# Editing a nanobody against a VapC family toxin

The target is a type II toxin-antitoxin system VapC family toxin from Comamonadaceae.

Target sequence: MKVVIDNSVVMRWLFNDGTKADKDYATKVAGLVETHDVHVPALFVAEAANVISRALKAQVINADDSTTCFELINEMAATIASPKDTHAVMQLTQRAQEDNLSAYDASYLLLAENLNCALATLDKDLRKAAKRRKIEIACL

Starting nanobody, numbered sequentially rather than by an antibody scheme: QVQLVESGGALVQPGGSLRLSCAASGFSIIFYEMRWYRQAPGKEREWVAGMAGALGRTSYEDSVKGRFTISRDDARNTVYLQMNSLKPEDTAVYYCNVYNRPEYWGQGTQVTVSS

The two are predicted to dock like this:
């Protein structure tokens, strides 16, 4: 079984912030890491690295903390979907426009559609777009 | 297959120290909020301490603040509770648990503080 996991869930695992409902959802999604092949778009790498780098620069976390963040990301065992060529720019632009999403969110939805699998996300706009395209939102 | 095994409970004199361990298997603790609870005879189970998120944000019940410390070893998939300055009212069975996963309770470990 495959699942696409949005960065919004990973951030809950790292920082345990947000509402009780956000944290409860993230805990359910963590169970899927044990039983599913996790997939993320290539943009996930840059976004996660940026969050950790900014936290280090702001001294919100220290080097030991960042090592723990890397350990969690490694434990996800995520398969990273990379685009084959620059045709992906046109494809993502068109999907973002059609679904009224950022290109970042559109990449998650497109990946889930291409893999014919569920998407785990806390983002309300991404959930709405997934429902319009009949892509299952995991753990609801 | 999911299992939590508490250990380290003992009989100790007031003012003493103990370190409890919670060995987890079947899942990685790094993804979860891990909690310690205790249950004294005739009382309901109460929350004692928690460690939330991969970055280990800790929280404590007021009566144990400054005396108890929750920690973990991700490589051993184990959570600890260091208990110092123990008092007779700390006597209880201590349990570890995964927040919002009620099926993940261990059997508990008995801590007894008396002369």

All structures and effects on binding described here are computed predictions, not laboratory measurements.

## Round 1

Relative to the starting design, our first parent, editing Gly26 to Tyr, Ala54 to Gln and Arg57 to Tyr makes the predicted interaction far weaker. The variant cannot be placed reliably on the target. In the parent, Gly26 and Arg57 only graze the surface, whereas Ala54 in CDR2 forms a backbone hydrogen bond with target Trp13 and rests against Leu14 and Leu72. Glutamine may crowd that spot, but the three edits cannot be separated.

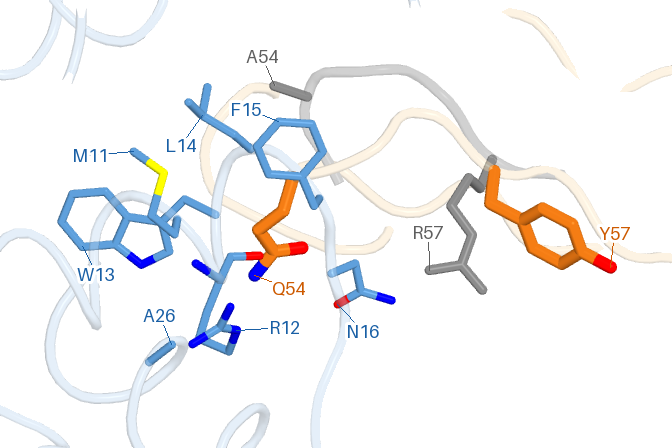
Ala54 to Gln and Arg57 to Tyr, laid onto the parent's pose, with old side chains gray, new ones orange and target residues, including Trp13, Leu14 and Phe15, blue. In every panel, a dashed line is a polar contact in that particular model; the text counts only contacts that most of the models share.

## Round 2

One edit is made to the binder: Ser28 to Lys. The predicted outcome is an improvement, and this variant becomes the parent. Serine, in CDR1, hydrogen-bonds to target Glu75, and lysine turns that contact into a salt bridge. Pairing opposite charges probably explains the gain.

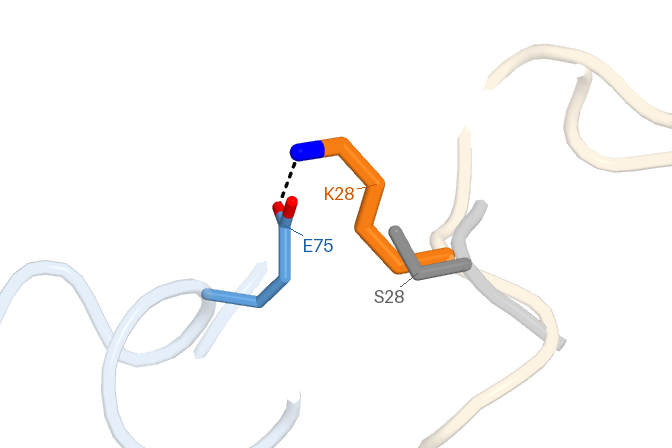
Ser28 to Lys beside target Glu75.

## Round 3

If you edit Phe27 to Ile, predicted binding stays about level, so the parent is kept. The CDR1 ring lies against target Glu34, which isoleucine scarcely reaches. New contacts may compensate: the backbone of binder Lys28 hydrogen-bonds to Glu34, while binder Asn100 and Arg101 settle against target Asp24 and Thr27, respectively.

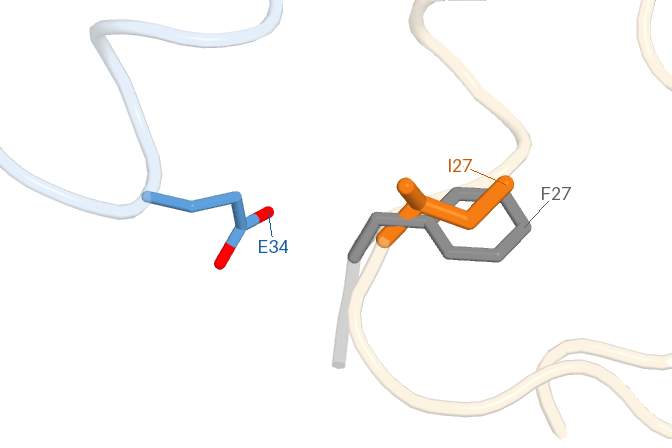
Phe27 to Ile beside target Glu34.

## Round 4

The predicted affinity of the Leu55 to Met variant comes out about even with the parent, which stays. This CDR2 leucine contacts target Phe15, Asp65 and Cys69. Methionine trades Cys69 for Ile61, while binder Ala54 picks up target Thr68 and Cys69. Another nonpolar side chain of similar size seems acceptable here.

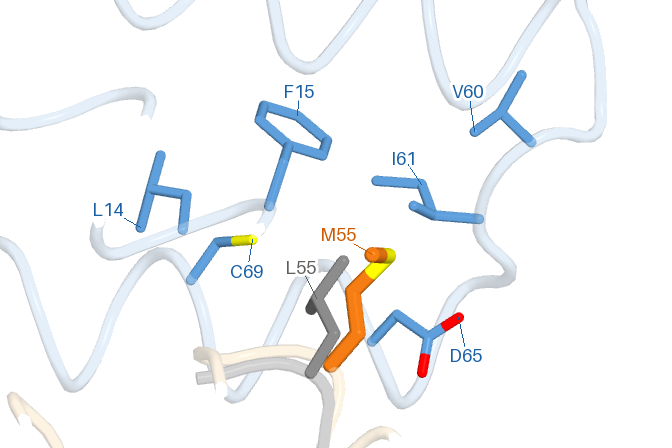
Leu55 to Met among target Phe15, Ile61, Asp65 and Cys69.

## Round 5

Consider Gly26 to Phe, Phe27 to Leu and Phe31 to Met: the variant is predicted to bind more loosely than the parent. Neither new residue at 26 or 27 makes much contact with target Glu34. Binder Phe31 sits against a largely hydrophobic patch of target Trp13, Val33, Leu72, Glu75 and Met76. Methionine loses the last two and adds Ala30, and binder Arg57 gains a hydrogen bond to the backbone of target Phe15. Losing the broad ring at 31 is a plausible cause, though it is not tested alone.

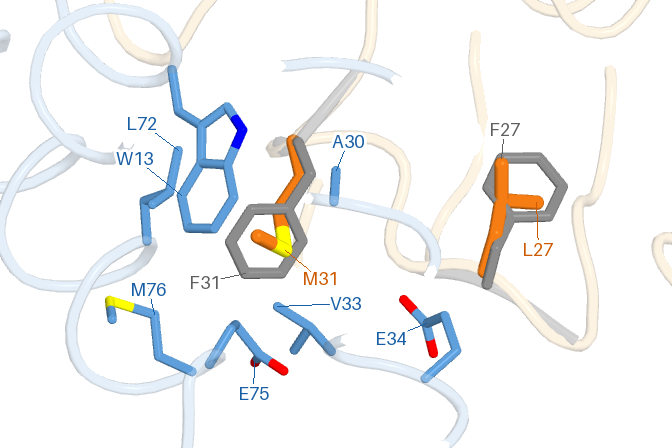
Phe31 to Met and Phe27 to Leu near target Trp13, Glu34, Leu72 and Met76.

## Round 6

If Tyr99 is edited to Thr, binding is expected to go down. This CDR3 tyrosine lightly brushes target Lys20, Asp24 and Thr27, and threonine brushes only Thr27. Binder Arg57 gains a hydrogen bond to the backbone of target Asn16. These small shifts do not clearly explain the decline.

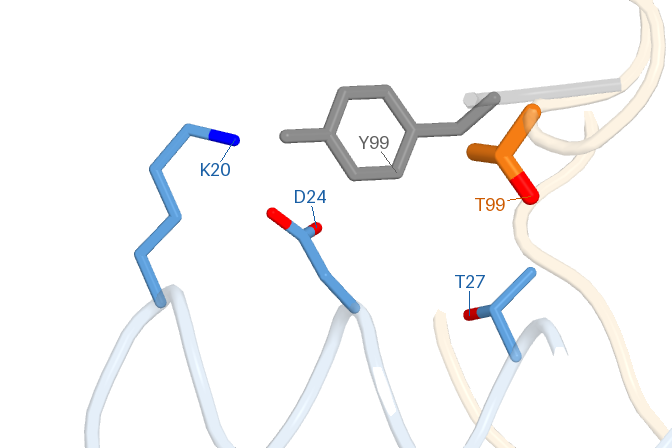
Tyr99 to Thr near target Lys20, Asp24 and Thr27.

## Round 7

Relative to the parent, editing Phe27 to Arg, Ile30 to Leu and Arg101 to Lys makes the modelled interaction much weaker. Arg101 in CDR3 forms a salt bridge with target Glu34, whereas lysine lies against target Asp24 and close to the like charge of Lys20. Position 27 shifts from target Glu34 to Gly31, position 30 loses target Glu75, and binder Tyr32 loses its hydrogen bond to Glu34. Repulsion and lost contacts may both contribute.

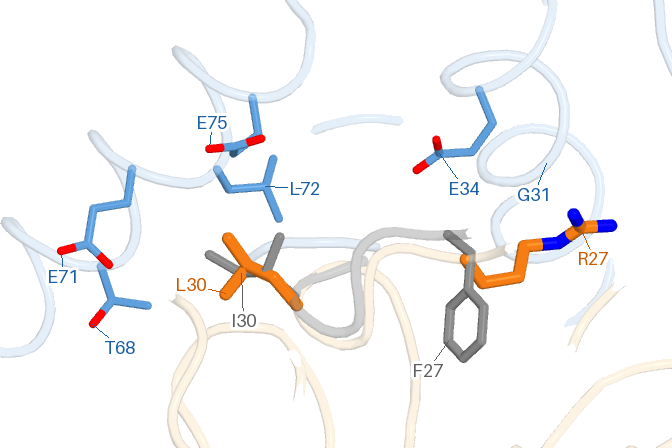
Ile30 to Leu and Phe27 to Arg near target Gly31, Glu34, Leu72 and Glu75.

## Round 8

The next edit is Leu55 to Arg, and the predicted outcome is a decline. Arginine leaves leucine's site at target Phe15, Asp65 and Cys69 for Val60 and Ile61, forming no salt bridge with Asp65. Hydrogen bonds appear from the binder's Lys28 backbone to target Glu34 and from binder Glu33 to target Asn16, but Tyr32 loses its bond to Glu34. Since methionine is tolerated, the site appears to prefer a medium-sized nonpolar residue.

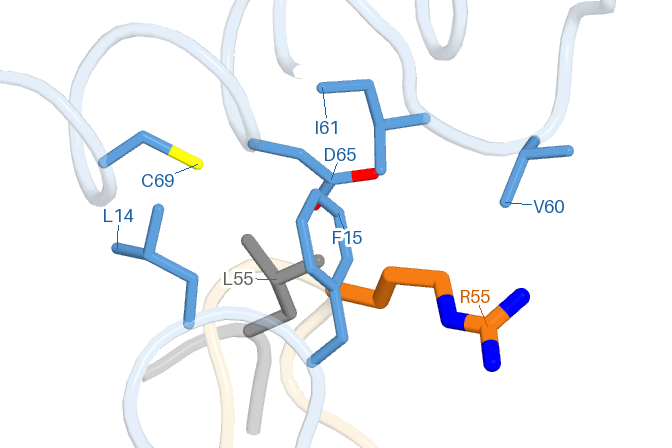
Leu55 to Arg among target Phe15, Val60, Ile61 and Asp65.

## Round 9

If you edit Tyr32 to His, Ala54 to Pro and Tyr99 to His, predicted binding drops sharply, and the round 2 design remains the parent. No dependable arrangement of the complex emerges. In the parent, Tyr32 lies on target Thr27 and Ala30 and hydrogen-bonds to that helix, while Ala54 bonds backbone to backbone with target Trp13 and Leu14. Proline lacks an amide hydrogen and could disrupt this pairing, although either histidine may share the blame.

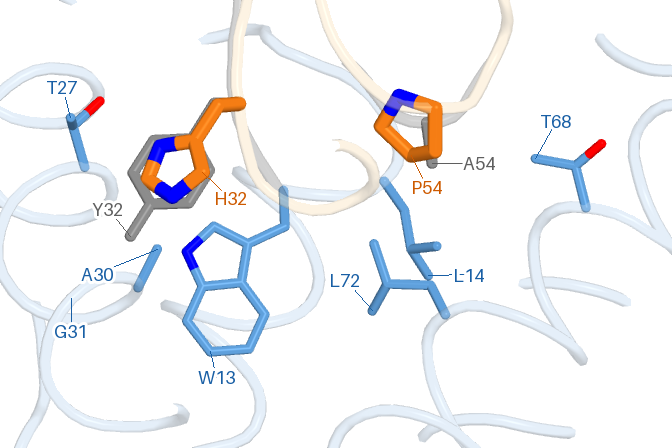
Ala54 to Pro and Tyr32 to His with target Trp13, Leu14, Thr27 and Ala30.

## Round 10

With Phe27 to Ile, Asn100 to Gly and Arg101 to Pro, predicted affinity comes out ahead, giving a new parent. Proline gives up arginine's salt bridge with target Glu34 and rests against target Asp24 and Lys28. Ile27 only grazes Glu34, and position 100 stays marginal. Glu34 also loses its hydrogen bond from binder Tyr32 and gains one from the backbone of binder Lys28.

Ile27 alone was neutral in round 3, which points toward the CDR3 pair or the combination. Flexible glycine beside rigid proline may help the loop turn against the target helix.

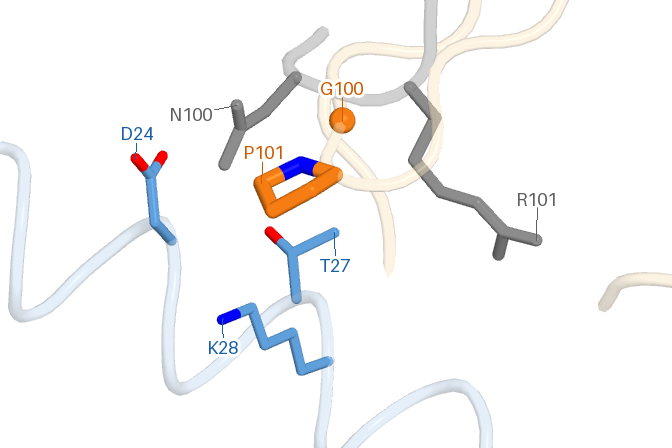
Arg101 to Pro and Asn100 to Gly near target Asp24, Thr27 and Lys28, with the old binder laid onto the new pose.

## Round 11

Now take Tyr32 to Ser: the prediction is far looser binding than the parent's. The CDR1 ring covers target Thr27 and Ala30, whereas serine makes no lasting contact. The backbone hydrogen bond from binder Lys28 to target Glu34 also disappears. Serine keeps a hydroxyl but presumably lacks the necessary reach and surface.

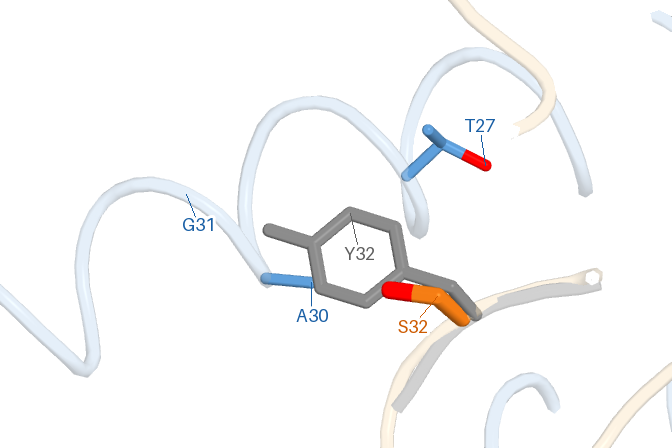
Tyr32 to Ser beside target Thr27, Ala30 and Gly31.

## Round 12

If Arg57 is edited to Thr, binding is expected to stay roughly flat, and the parent is retained. This CDR2 arginine only skims target Phe15, and threonine has no persistent contact, so there is apparently little to lose.

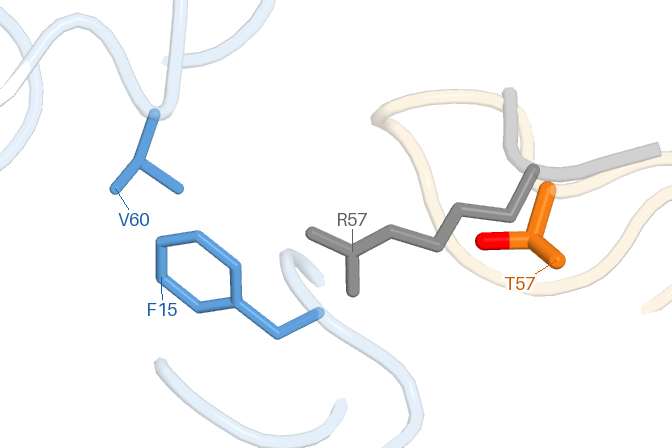
Arg57 to Thr near target Phe15 and Val60.

## Round 13

Relative to the parent, Tyr99 to Val makes the predicted interaction stronger, and the edit is carried forward. In this parent, tyrosine hydrogen-bonds to target Asp24. Valine loses that bond and hardly meets target Thr27, but binder Pro101 now rests against Thr27. A small nonpolar residue may let the loop settle better. Size alone is an unlikely explanation, since similarly shaped threonine fared worse in round 6, although that was with a different CDR3.

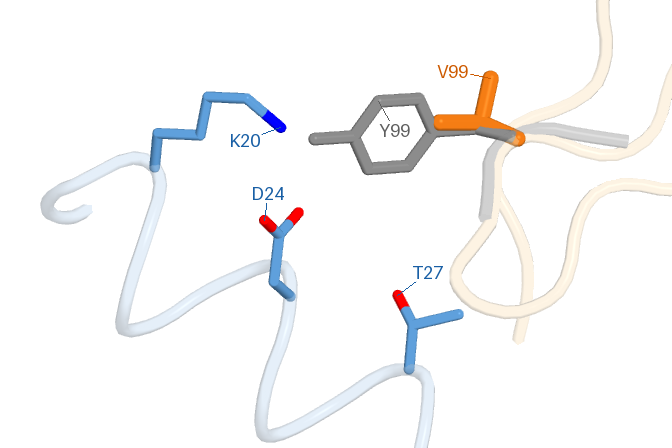
Tyr99 to Val near target Lys20, Asp24 and Thr27.

## Round 14

The binder receives the edit Ile30 to Val, and the computed outcome is a decline. This CDR1 isoleucine spans target Glu71, Leu72 and Glu75, and valine, one carbon smaller, loses Glu71. Elsewhere, binder Glu33 loses its hydrogen bond to target Asn16, and binder Leu55 exchanges target Thr68 for Ile61. Isoleucine's extra reach may help seat both loops.

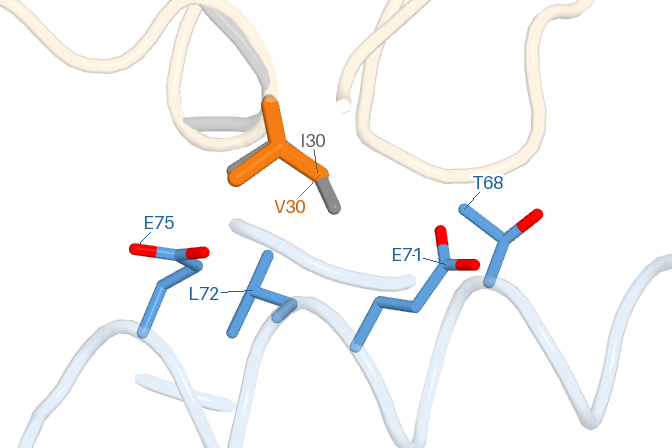
Ile30 to Val beside target Glu71, Leu72 and Glu75.

## Round 15

If you edit binder Lys28 to His, Phe31 to Lys and Leu55 to Asn, predicted binding falls steeply, and the parent stands. The variant has no trustworthy placement, so only the old contacts can guide us. The edits replace the salt-bridge partner of target Glu75, put a charge where a ring met target Trp13 and Met76, and put a polar group where leucine met target Leu14 and Phe15. Any of these could be costly.

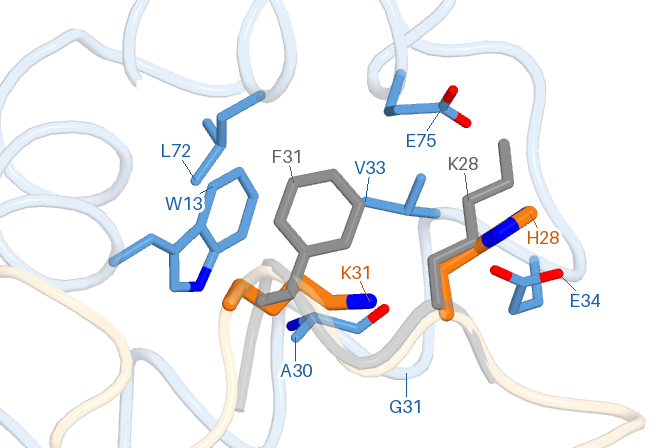
Phe31 to Lys and Lys28 to His, laid onto the parent's pose, near target Trp13, Glu34, Leu72 and Glu75.

## What the predictions favor

The best design comes from round 13 and is predicted to bind far better than the start. It carries Phe27 to Ile, Ser28 to Lys, Tyr99 to Val, Asn100 to Gly and Arg101 to Pro.

Final sequence: QVQLVESGGALVQPGGSLRLSCAASGIKIIFYEMRWYRQAPGKEREWVAGMAGALGRTSYEDSVKGRFTISRDDARNTVYLQMNSLKPEDTAVYYCNVVGPPEYWGQGTQVTVSS

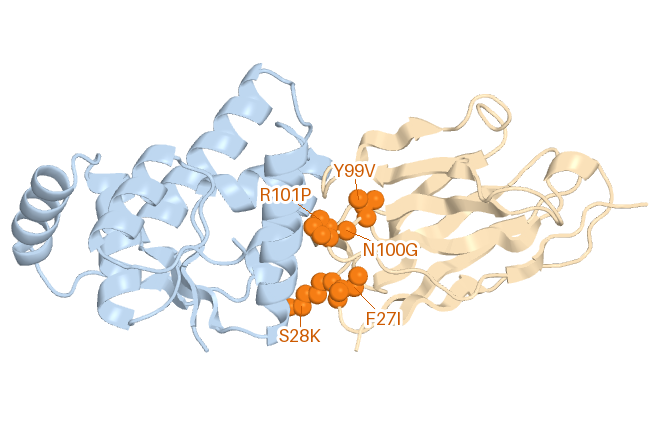
The final complex, with the target pale blue, the binder pale orange and side chains that differ from the start as orange spheres.

In this confidently modelled interface, CDR1 carries much of the contact. The predictions favor lysine at 28 facing target Glu75, isoleucine at 30 against target Glu71 and Leu72, phenylalanine at 31 in the hydrophobic patch around target Trp13, and tyrosine at 32 over target Thr27 and Ala30.

In CDR2, they favor keeping the small Ala54 and a nonpolar leucine or methionine at 55, where the binder's backbone pairs with target Trp13 and Leu14. In CDR3, they favor the compact run of Val99, Gly100 and Pro101 along the helix bearing target Asp24 and Thr27, even at the cost of a salt bridge and a hydrogen bond. Binder positions 27 and 57 tolerate at least some change.

The predictions argue against shortening binder residues 30 or 32, against arginine at 55 and, in the original CDR3, against threonine at 99. Replacing Phe31 or Ala54 also looks risky, although that evidence comes only from combined edits.